# Reading a nanobody interface with a LexA repressor domain

The target, a LexA repressor DNA-binding domain-containing protein from Bacillales: MLTRRQREVLDAIITFTQENNYPPTVREIGSMIGSKSPSTVQDLLKKLKRKGFVTWEPKIPRTIRIIKRIERRVKHGTRGKEPDYRVC

The starting binder, a nanobody (VHH): EVQLVESGGGLVQAGGSLGLSCSASGLTIGIFYMGWYRQAPGKQREFVARISPLGKTNYADTVKGRFTISRDNAKNTVYLQMNSLKPEDTAVYYCSSSSFLLPDYWGQGTLVTVSS

This is the structural model for those sequences.
Amino acid sequence: MLTRRQREVLDAIITFTQENNYPPTVREIGSMIGSKSPSTVQDLLKKLKRKGFVTWEPKIPRTIRIIKRIERRVKHGTRGKEPDYRVC
Amino acid sequence: EVQLVESGGGLVQAGGSLGLSCSASGLTIGIFYMGWYRQAPGKQREFVARISPLGKTNYADTVKGRFTISRDNAKNTVYLQMNSLKPEDTAVYYCSSSSFLLPDYWGQGTLVTVSS
């Protein structure tokens, strides 16, 4: 359903927000996913919004919010220790 | 086809230093928690170090102060600088990646042997 790049954007939003307690800007998302083009990130965000995963206030930075429950695939540092994740 | 490839392993005397590298292909490491784990013969794999997408680091107590993890997102590479090595650090070292929504990935490992 989501493309890999769409999942990367969503993951960037989750990770950034958890580490900082505020949402990322478009530029910060781009840096995290390896995109130098803000328009590419904006297009990915628009697709995520159209699919009901995120919303934001236009032209106001740091207003991206995740509005759809997202199932965690692996554990991150939100538990404070490591992930145990380990796996395979 | 994601690959994490470790390099830099080898034989080193106790008290010495060694730097490991992990090069990623097929993924952009910028959204991933990148980490190092190690497994000595006959033992369970154990956590060594991890660095978040934003640069926050965590270390196992047994390596704090001696090992430093770092990342270079432009080169898509993660490093583990190991100083003051002890025979107990002898293990196969694995690079790993994890995130919220994408699969975990693991390298094939690089052997580090610390001799007395």

Numbering is sequential along each chain, with no antibody scheme applied. The site centers on a target helix carrying R7, E8, D11, I14, T15 and E19. The binder's CDR1 lies between this helix and target M32 and I33, CDR2 sits by E19 and reaches E82, and CDR3 runs from D11 toward I70 and R72.

All structures and binding effects here are computed rather than measured, and may be mistaken. Each mutant is built on the baseline, the best design so far, and compared with it.

## The loops along the central helix

The first mutant is G30D/P53A. Binder G30, in CDR1, only grazes target M32, while P53, in CDR2, rests against target T15. Our model estimates that the pair greatly diminishes binding. No reliable pose emerges. Either the added charge or the loss of the rigid proline could be responsible.

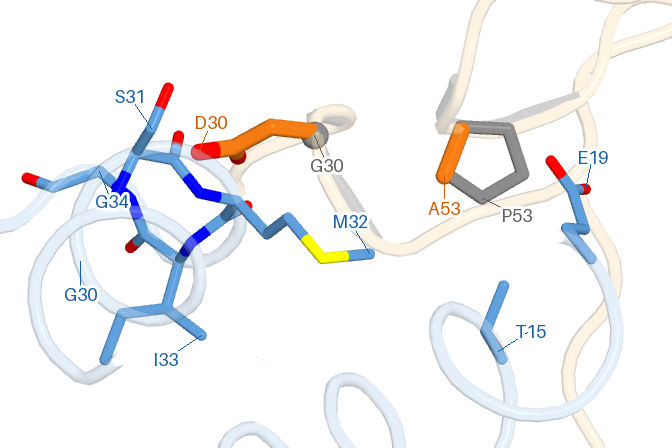
G30D/P53A is laid onto the earlier pose near target T15, M32 and I33, with old side chains gray, new ones orange and target residues blue. The close-ups each come from a single predicted structure, whose polar contacts are dashed; some don't hold up in repeat predictions, and the text doesn't count them.

P53G changes the proline alone, removing the ring that meets target T15. With this mutation, predicted binding comes out far weaker than for the baseline, and the binder has no dependable placement. Since alanine and glycine both give the backbone more freedom, proline probably holds CDR2 in shape as well as covering T15.

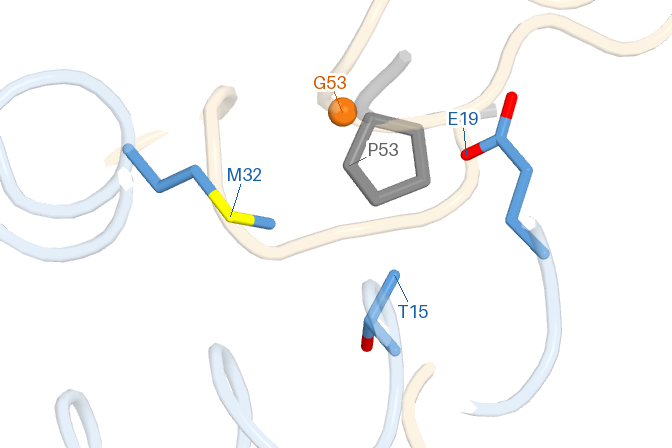
P53G is shown with target T15, E19 and M32.

R50W/S99N alters two polar contacts: the salt bridge from CDR2's R50 to target E82, and the hydrogen bond from CDR3's S99 to target D11. With both in place, modelled binding is weaker than for the baseline. The pose is uncertain. Tryptophan cannot pair with a carboxylate as arginine does, but asparagine may also fit poorly.

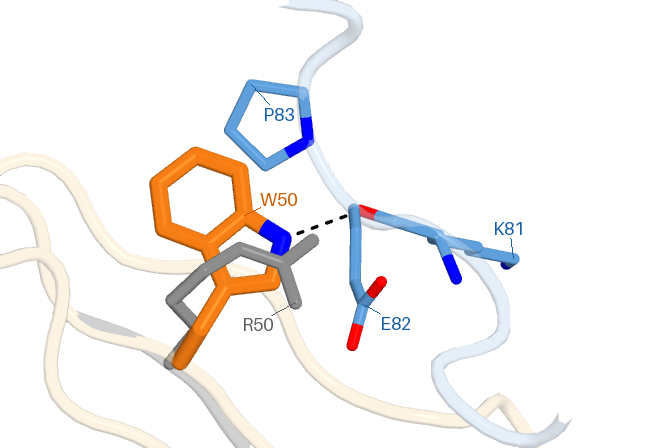
R50W is shown with target K81, E82 and P83.

S99G removes just the serine side chain that bonds to target D11. After this mutation, the predicted affinity is lower. Glycine hardly reaches D11. Binder F100 and L102 pick up contacts with target I70 and E8, while binder I31 and P103 lose theirs with D11 and R73. The hydroxyl seems worth more than this rearranged packing.

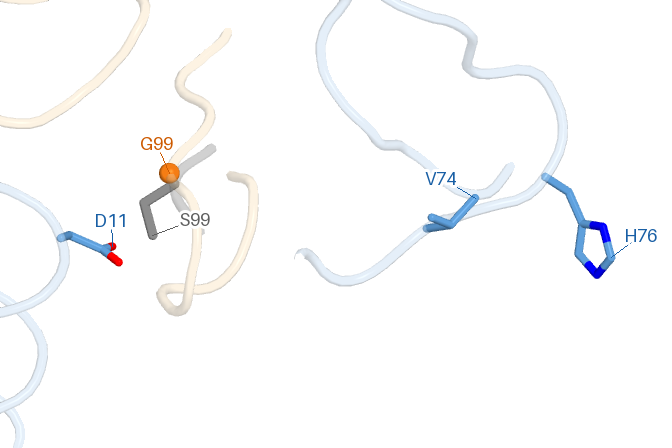
S99G is shown with target D11, V74 and H76.

I31W enlarges a CDR1 residue that nestles among target E8, D11, A12, M32 and I33 and makes a backbone hydrogen bond with M32. Our model estimates a steep loss of binding and cannot place the binder with confidence. The indole is probably too large for this recess. The starting design remains the baseline.

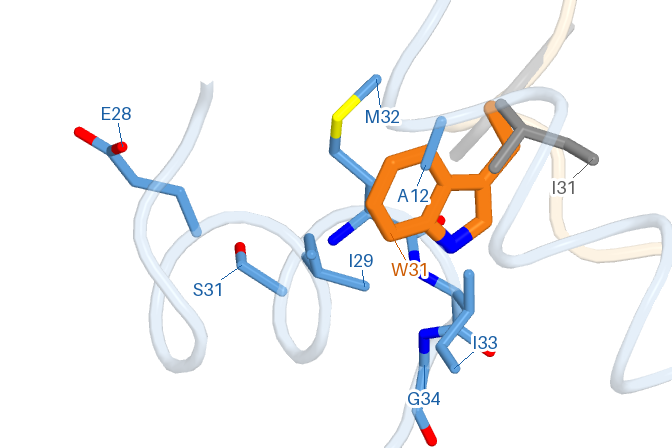
I31W is laid onto the earlier pose near target A12, M32 and I33.

## The tip of CDR3

L101S replaces a leucine that lies against target L10, D11, I14 and I70 and bonds to D11 through its backbone. With L101S, predicted binding comes out stronger than for the baseline, and the mutation is carried forward.

Serine hydrogen-bonds to D11 through its side chain, bonds to R7 and D11 through its backbone, and touches R7 and I70. These polar contacts apparently outweigh the lost leucine packing, along with binder I31's contact with D11 and F100's with R72 and R73. A site with hydrophobic walls can still favor a small polar residue when a carboxylate lies within reach.

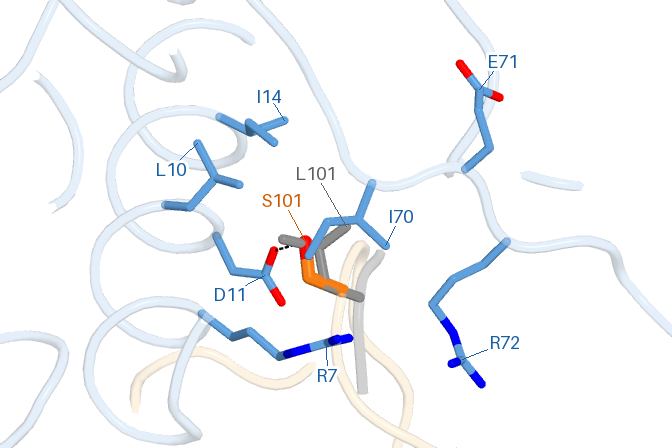
L101S is shown with target R7, L10, D11, I14 and I70.

F100Y/S101Q changes that serine and its neighbor. Binder F100 now contacts target I14 and R86, with a backbone bond to D11. With the pair in place, computed binding is far weaker than for the baseline.

Tyrosine meets I14, T15 and Q18 and has backbone bonds to D11 and R72. Glutamine fills roughly the old leucine site and bonds to the backbone of I70. The side-chain bond to D11 and the R86 contact are both gone, so either mutation may be costly.

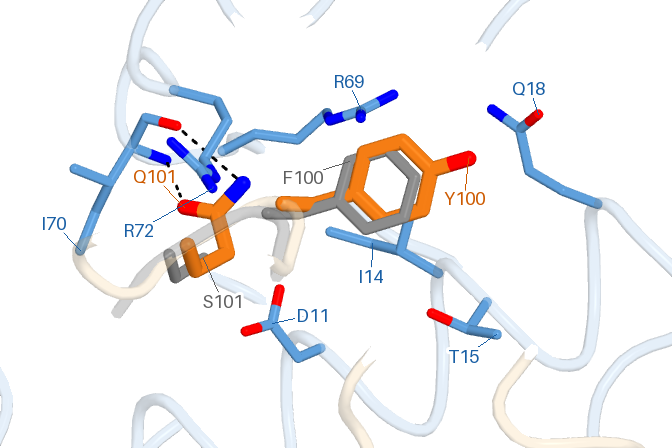
F100Y/S101Q is shown with target D11, I14, T15, Q18, I70 and R72.

F100I/S101G removes both the ring beside target I14 and R86 and the hydroxyl bonded to D11. After these mutations, the predicted affinity is much lower, and no trustworthy pose is found. Lost packing, lost hydrogen bonding and a looser loop are all plausible causes.

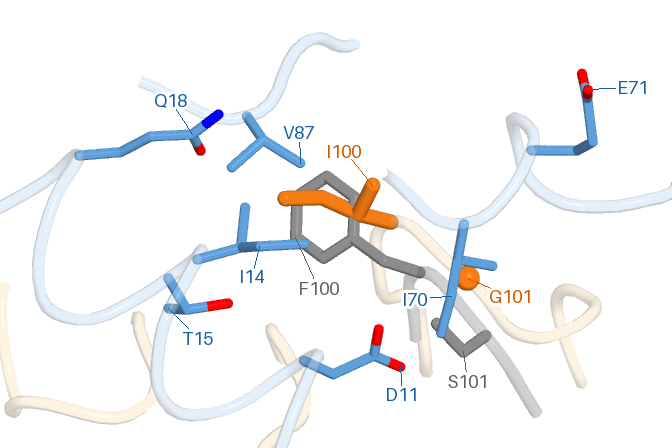
F100I/S101G is shown with target D11, I14, T15 and I70.

F100L tests the ring's position alone, again beside target I14 and R86. Our model estimates that it sharply diminishes binding. Leucine touches D11 and I14 but loses R86 and the backbone bond to D11, and binder S101 no longer leans on R7. Hydrophobicity alone seems insufficient here, and the shape of the phenyl ring probably matters.

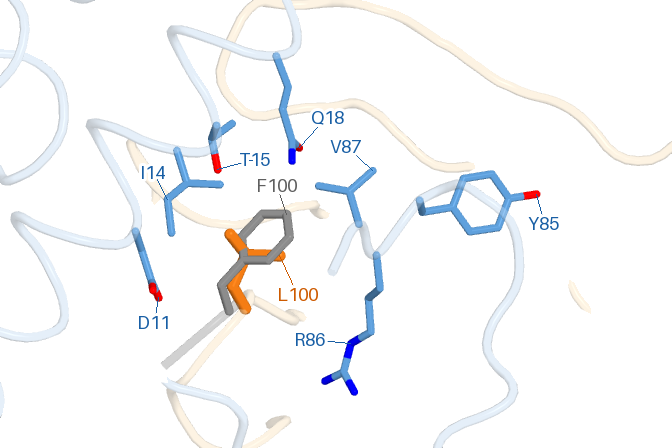
F100L is shown with target D11, I14, Y85 and R86.

## The CDR1 recess and the charged flank of CDR3

I31V trims one carbon from the binder residue now touching target A12, M32 and I33. With I31V, modelled binding comes out stronger, and this mutant becomes the baseline. Valine contacts E8, A12 and M32, and binder D104 gains a salt bridge to target R72. Taken with the tryptophan result, this suggests a tight recess where a compact side chain lets the whole binder settle better.

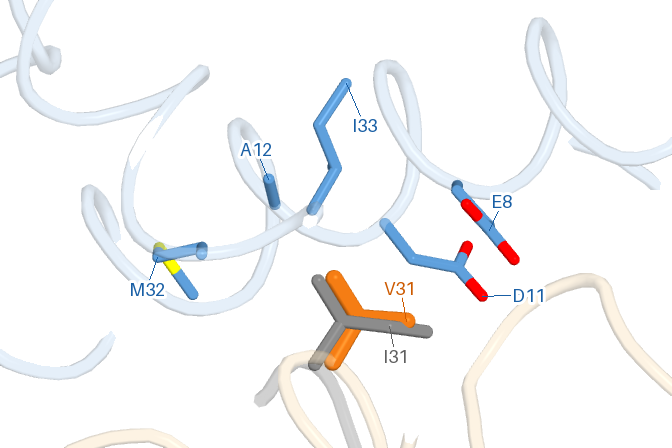
I31V is shown with target E8, D11, A12, M32 and I33.

L102R puts a charge on a CDR3 residue that lies against target R4, R7 and E8, with a backbone bond to R72. With arginine in place, predicted binding is far weaker than for the baseline. The model finds no convincing pose. Although E8 offers a partner, R4 and R7 probably repel another positive charge.

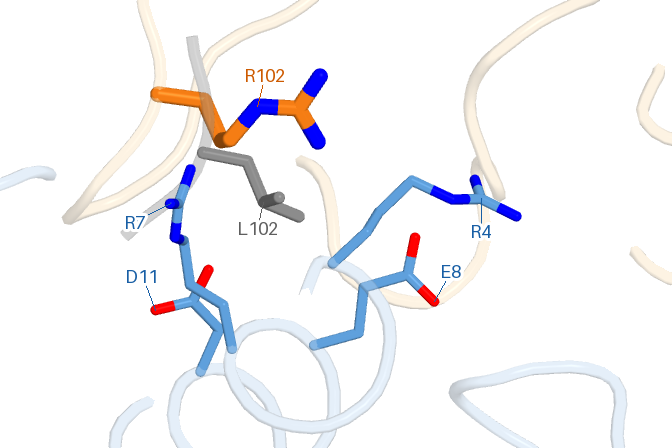
L102R is shown with target R4, R7, E8 and D11.

V31I/D104E restores isoleucine where valine meets target E8, A12 and M32, and lengthens the CDR3 aspartate that pairs with target R72 and R86. After these mutations, the expected affinity is much lower.

Isoleucine regains I33 and the backbone bond to M32, while glutamate pairs with R79 in place of the aspartate's partners. Binder Y33 gains a bond to E19, but framework Y37 and F47 lose packing with target E82, and binder R50 leaves Y85. Isoleucine is already known to score below valine here, and the rerouted salt bridge may add to the cost.

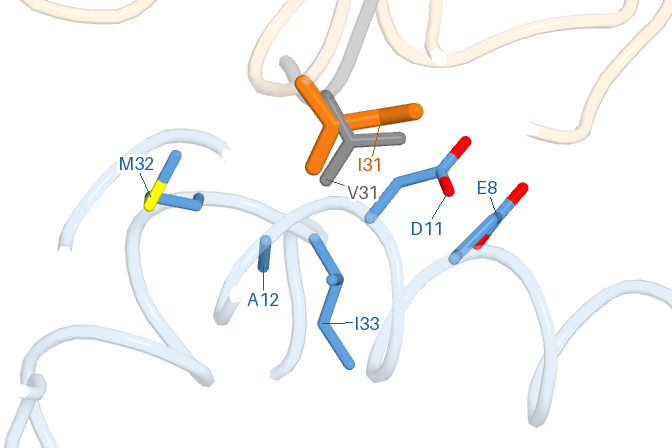
V31I is shown with target E8, A12, M32 and I33.

## The face toward target T15, E82 and Y85

Y33V replaces a CDR1 tyrosine that touches both target T15 and Y85. Our model estimates a large drop in binding. Valine makes no lasting contact and the pose shifts. Binder F100 gains Q18, but Y37 and F47 lose their hold on E82. The tyrosine may brace the central helix against the target's C-terminal segment.

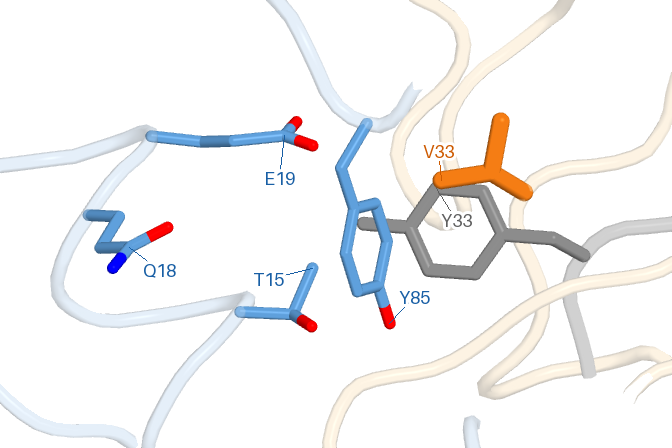
Y33V is shown with target T15, Q18, E19 and Y85.

Y33E puts a carboxylate in place of the same ring between target T15 and Y85. With Y33E, predicted binding comes out far weaker than for the baseline. The pose shifts, and glutamate forms a salt bridge with R86. Binder F100 gains R72 but loses Y85 and its backbone bond to D11, and binder S98 loses its bond to Y85. The new ion pair apparently cannot replace the ring's packing.

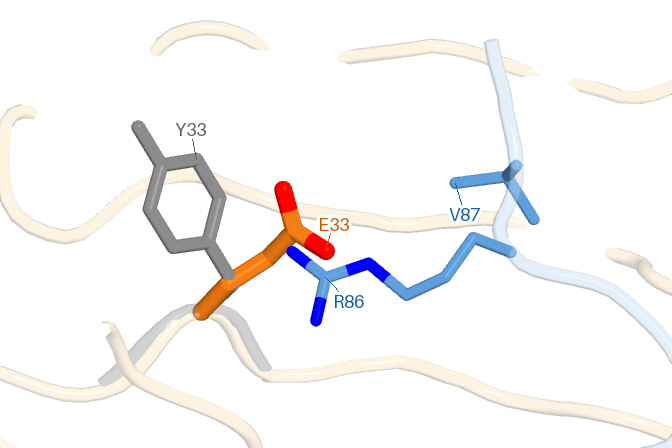
Y33E is shown near target R86 and V87, with the old binder laid onto the new pose.

R50F/S101V makes two polar positions hydrophobic. Binder R50 pairs with target E82 and lies against Y85, while S101 bonds to R7 and D11. With both mutations in place, computed binding is far weaker than for the baseline, and the pose is unresolved. Each removes a side-chain partner for a target carboxylate, so both may contribute.

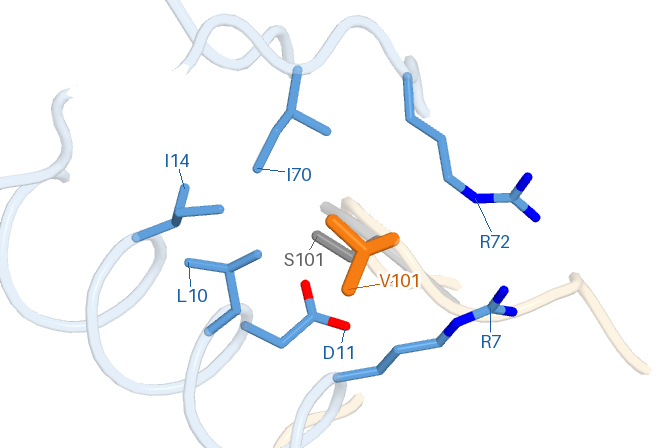
S101V is shown with target R7, D11, I14 and I70.

Y33S keeps a hydroxyl but removes the ring that spans target T15 and Y85. After this mutation, the predicted affinity is much lower. Serine finds no stable partner. Binder F100 gains Q18 and S101 gains a bond to the R7 backbone, but Y37 and F47 again let go of E82. Hydrophobic, acidic and small polar replacements all fare poorly, which points to tyrosine's ring and reach. The baseline still carries only I31V/L101S.

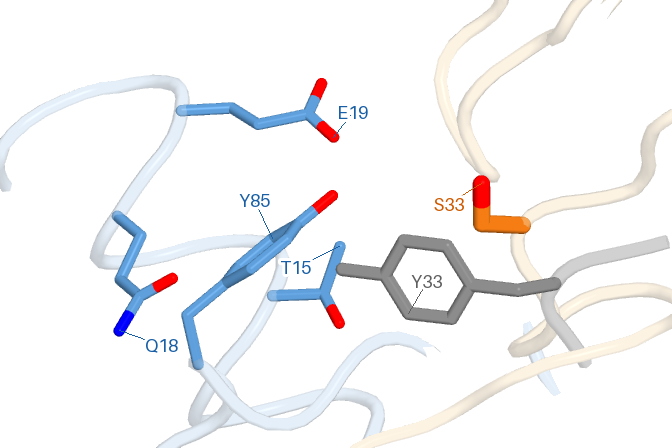
Y33S is shown with target T15, Q18, E19 and Y85.

## Around the rim of the site

T28H/L102F introduces two rings. Binder T28, in CDR1, just brushes target I33, while L102 lies against R4, R7 and E8. Our model estimates that the pair boosts binding, and both mutations join the baseline.

Histidine settles against I33, and phenylalanine keeps leucine's partners and its backbone bond to R72. Binder V31 gains D11, Y33 bonds to E19 and D104 adds R79, although F100 loses its backbone bond to D11 and S101 its packing with R7. A neutral aromatic face may suit the nearby arginines, but neither mutation is tested alone, so the gain belongs to the pair.

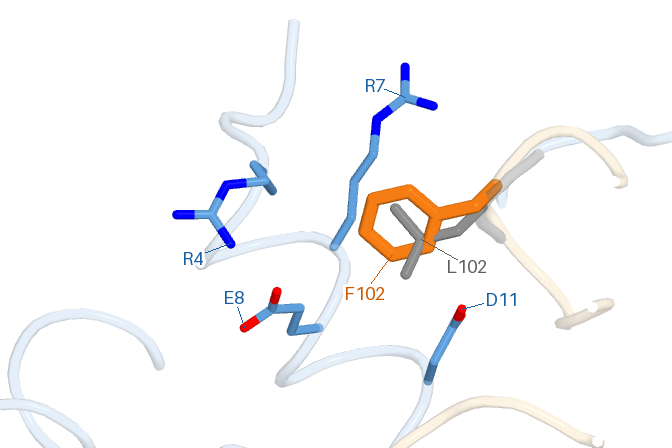
L102F is shown with target R4, R7, E8 and D11.

R50L/S101Q changes the arginine that engages target E82, Y85 and the P83 backbone, along with the serine bonded to R7 and D11. With this pair, predicted binding comes out far weaker than for the baseline.

Leucine has no consistent contact. Glutamine lies against R7, L10, D11 and I70 but bonds to D11 only through its backbone. Binder F100 regains its backbone bond to D11 while losing T15 and Y85, and D104 loses R72. As with R50F/S101V, both carboxylates lose a side-chain partner, and the costs cannot be separated.

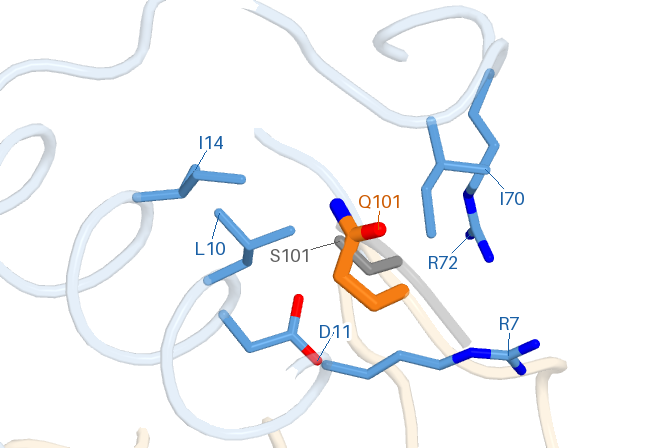
S101Q is shown with target R7, L10, D11 and I70.

L54F enlarges a CDR2 residue that touches target F16, E19 and M32. With L54F in place, modelled binding is weaker than for the baseline. The ring keeps those partners and adds T15, and binder H28 gains G34 and a bond to the M32 backbone. However, binder S52 loses its bond to E19, V31 leaves E8 and F100 leaves Y85. The extra bulk probably nudges neighboring contacts out of place.

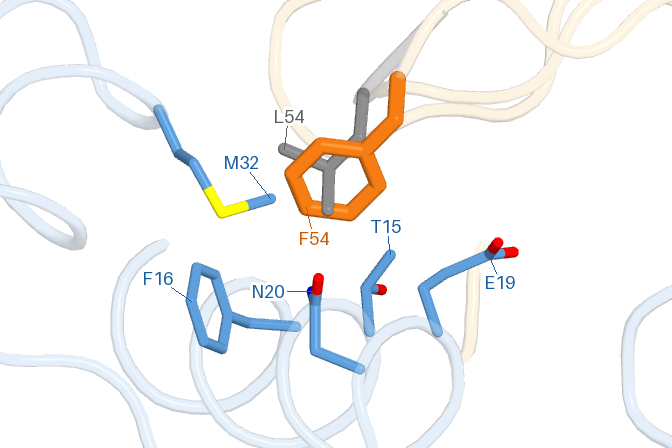
L54F is shown with target T15, F16, E19, N20 and M32.

## The complex as a whole

The best design carries T28H/I31V/L101S/L102F and is predicted to bind far better than the starting nanobody, with a confidently modelled interface.

Its sequence: EVQLVESGGGLVQAGGSLGLSCSASGLHIGVFYMGWYRQAPGKQREFVARISPLGKTNYADTVKGRFTISRDNAKNTVYLQMNSLKPEDTAVYYCSSSSFSFPDYWGQGTLVTVSS

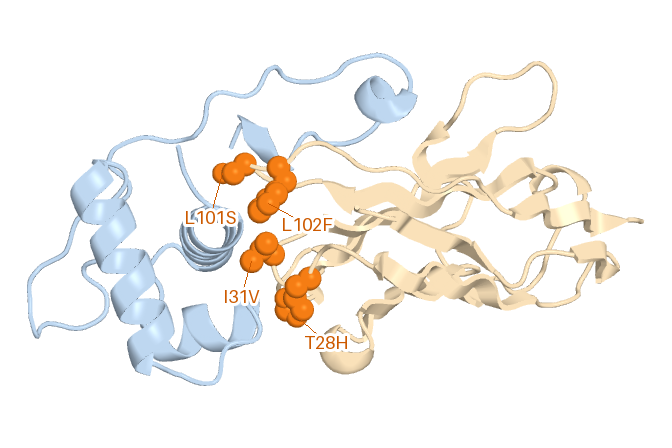
The final complex is shown with the target pale blue, the binder pale orange and the side chains that differ from the start as orange spheres.

## What this target wants from a binder

The predictions favor small hydroxyl side chains around target D11, supplied by binder S99 and S101. They favor aromatic rings at binder 33 and 100, where tyrosine and phenylalanine lie against target T15 and Y85 and the phenylalanine also covers I14 and R86. A compact valine suits position 31 beside target A12 and M32, while CDR2 does best with proline at 53 and leucine at 54. Histidine at 28 and phenylalanine at 102 are favored as a pair.

The favored design also complements the target's charges. Binder R50 meets E82, supported by framework Y37 and F47, and binder D104 meets R72, R79 and R86. The evidence for these two residues is less direct, because each is only changed alongside another mutation.

The predictions argue against extra bulk at 31 or 54, glycine at 53 or 99, arginine at 102, and giving up the ring at 33 or 100. A new salt bridge or a wider contact patch is no guarantee of better predicted binding when it displaces contacts elsewhere.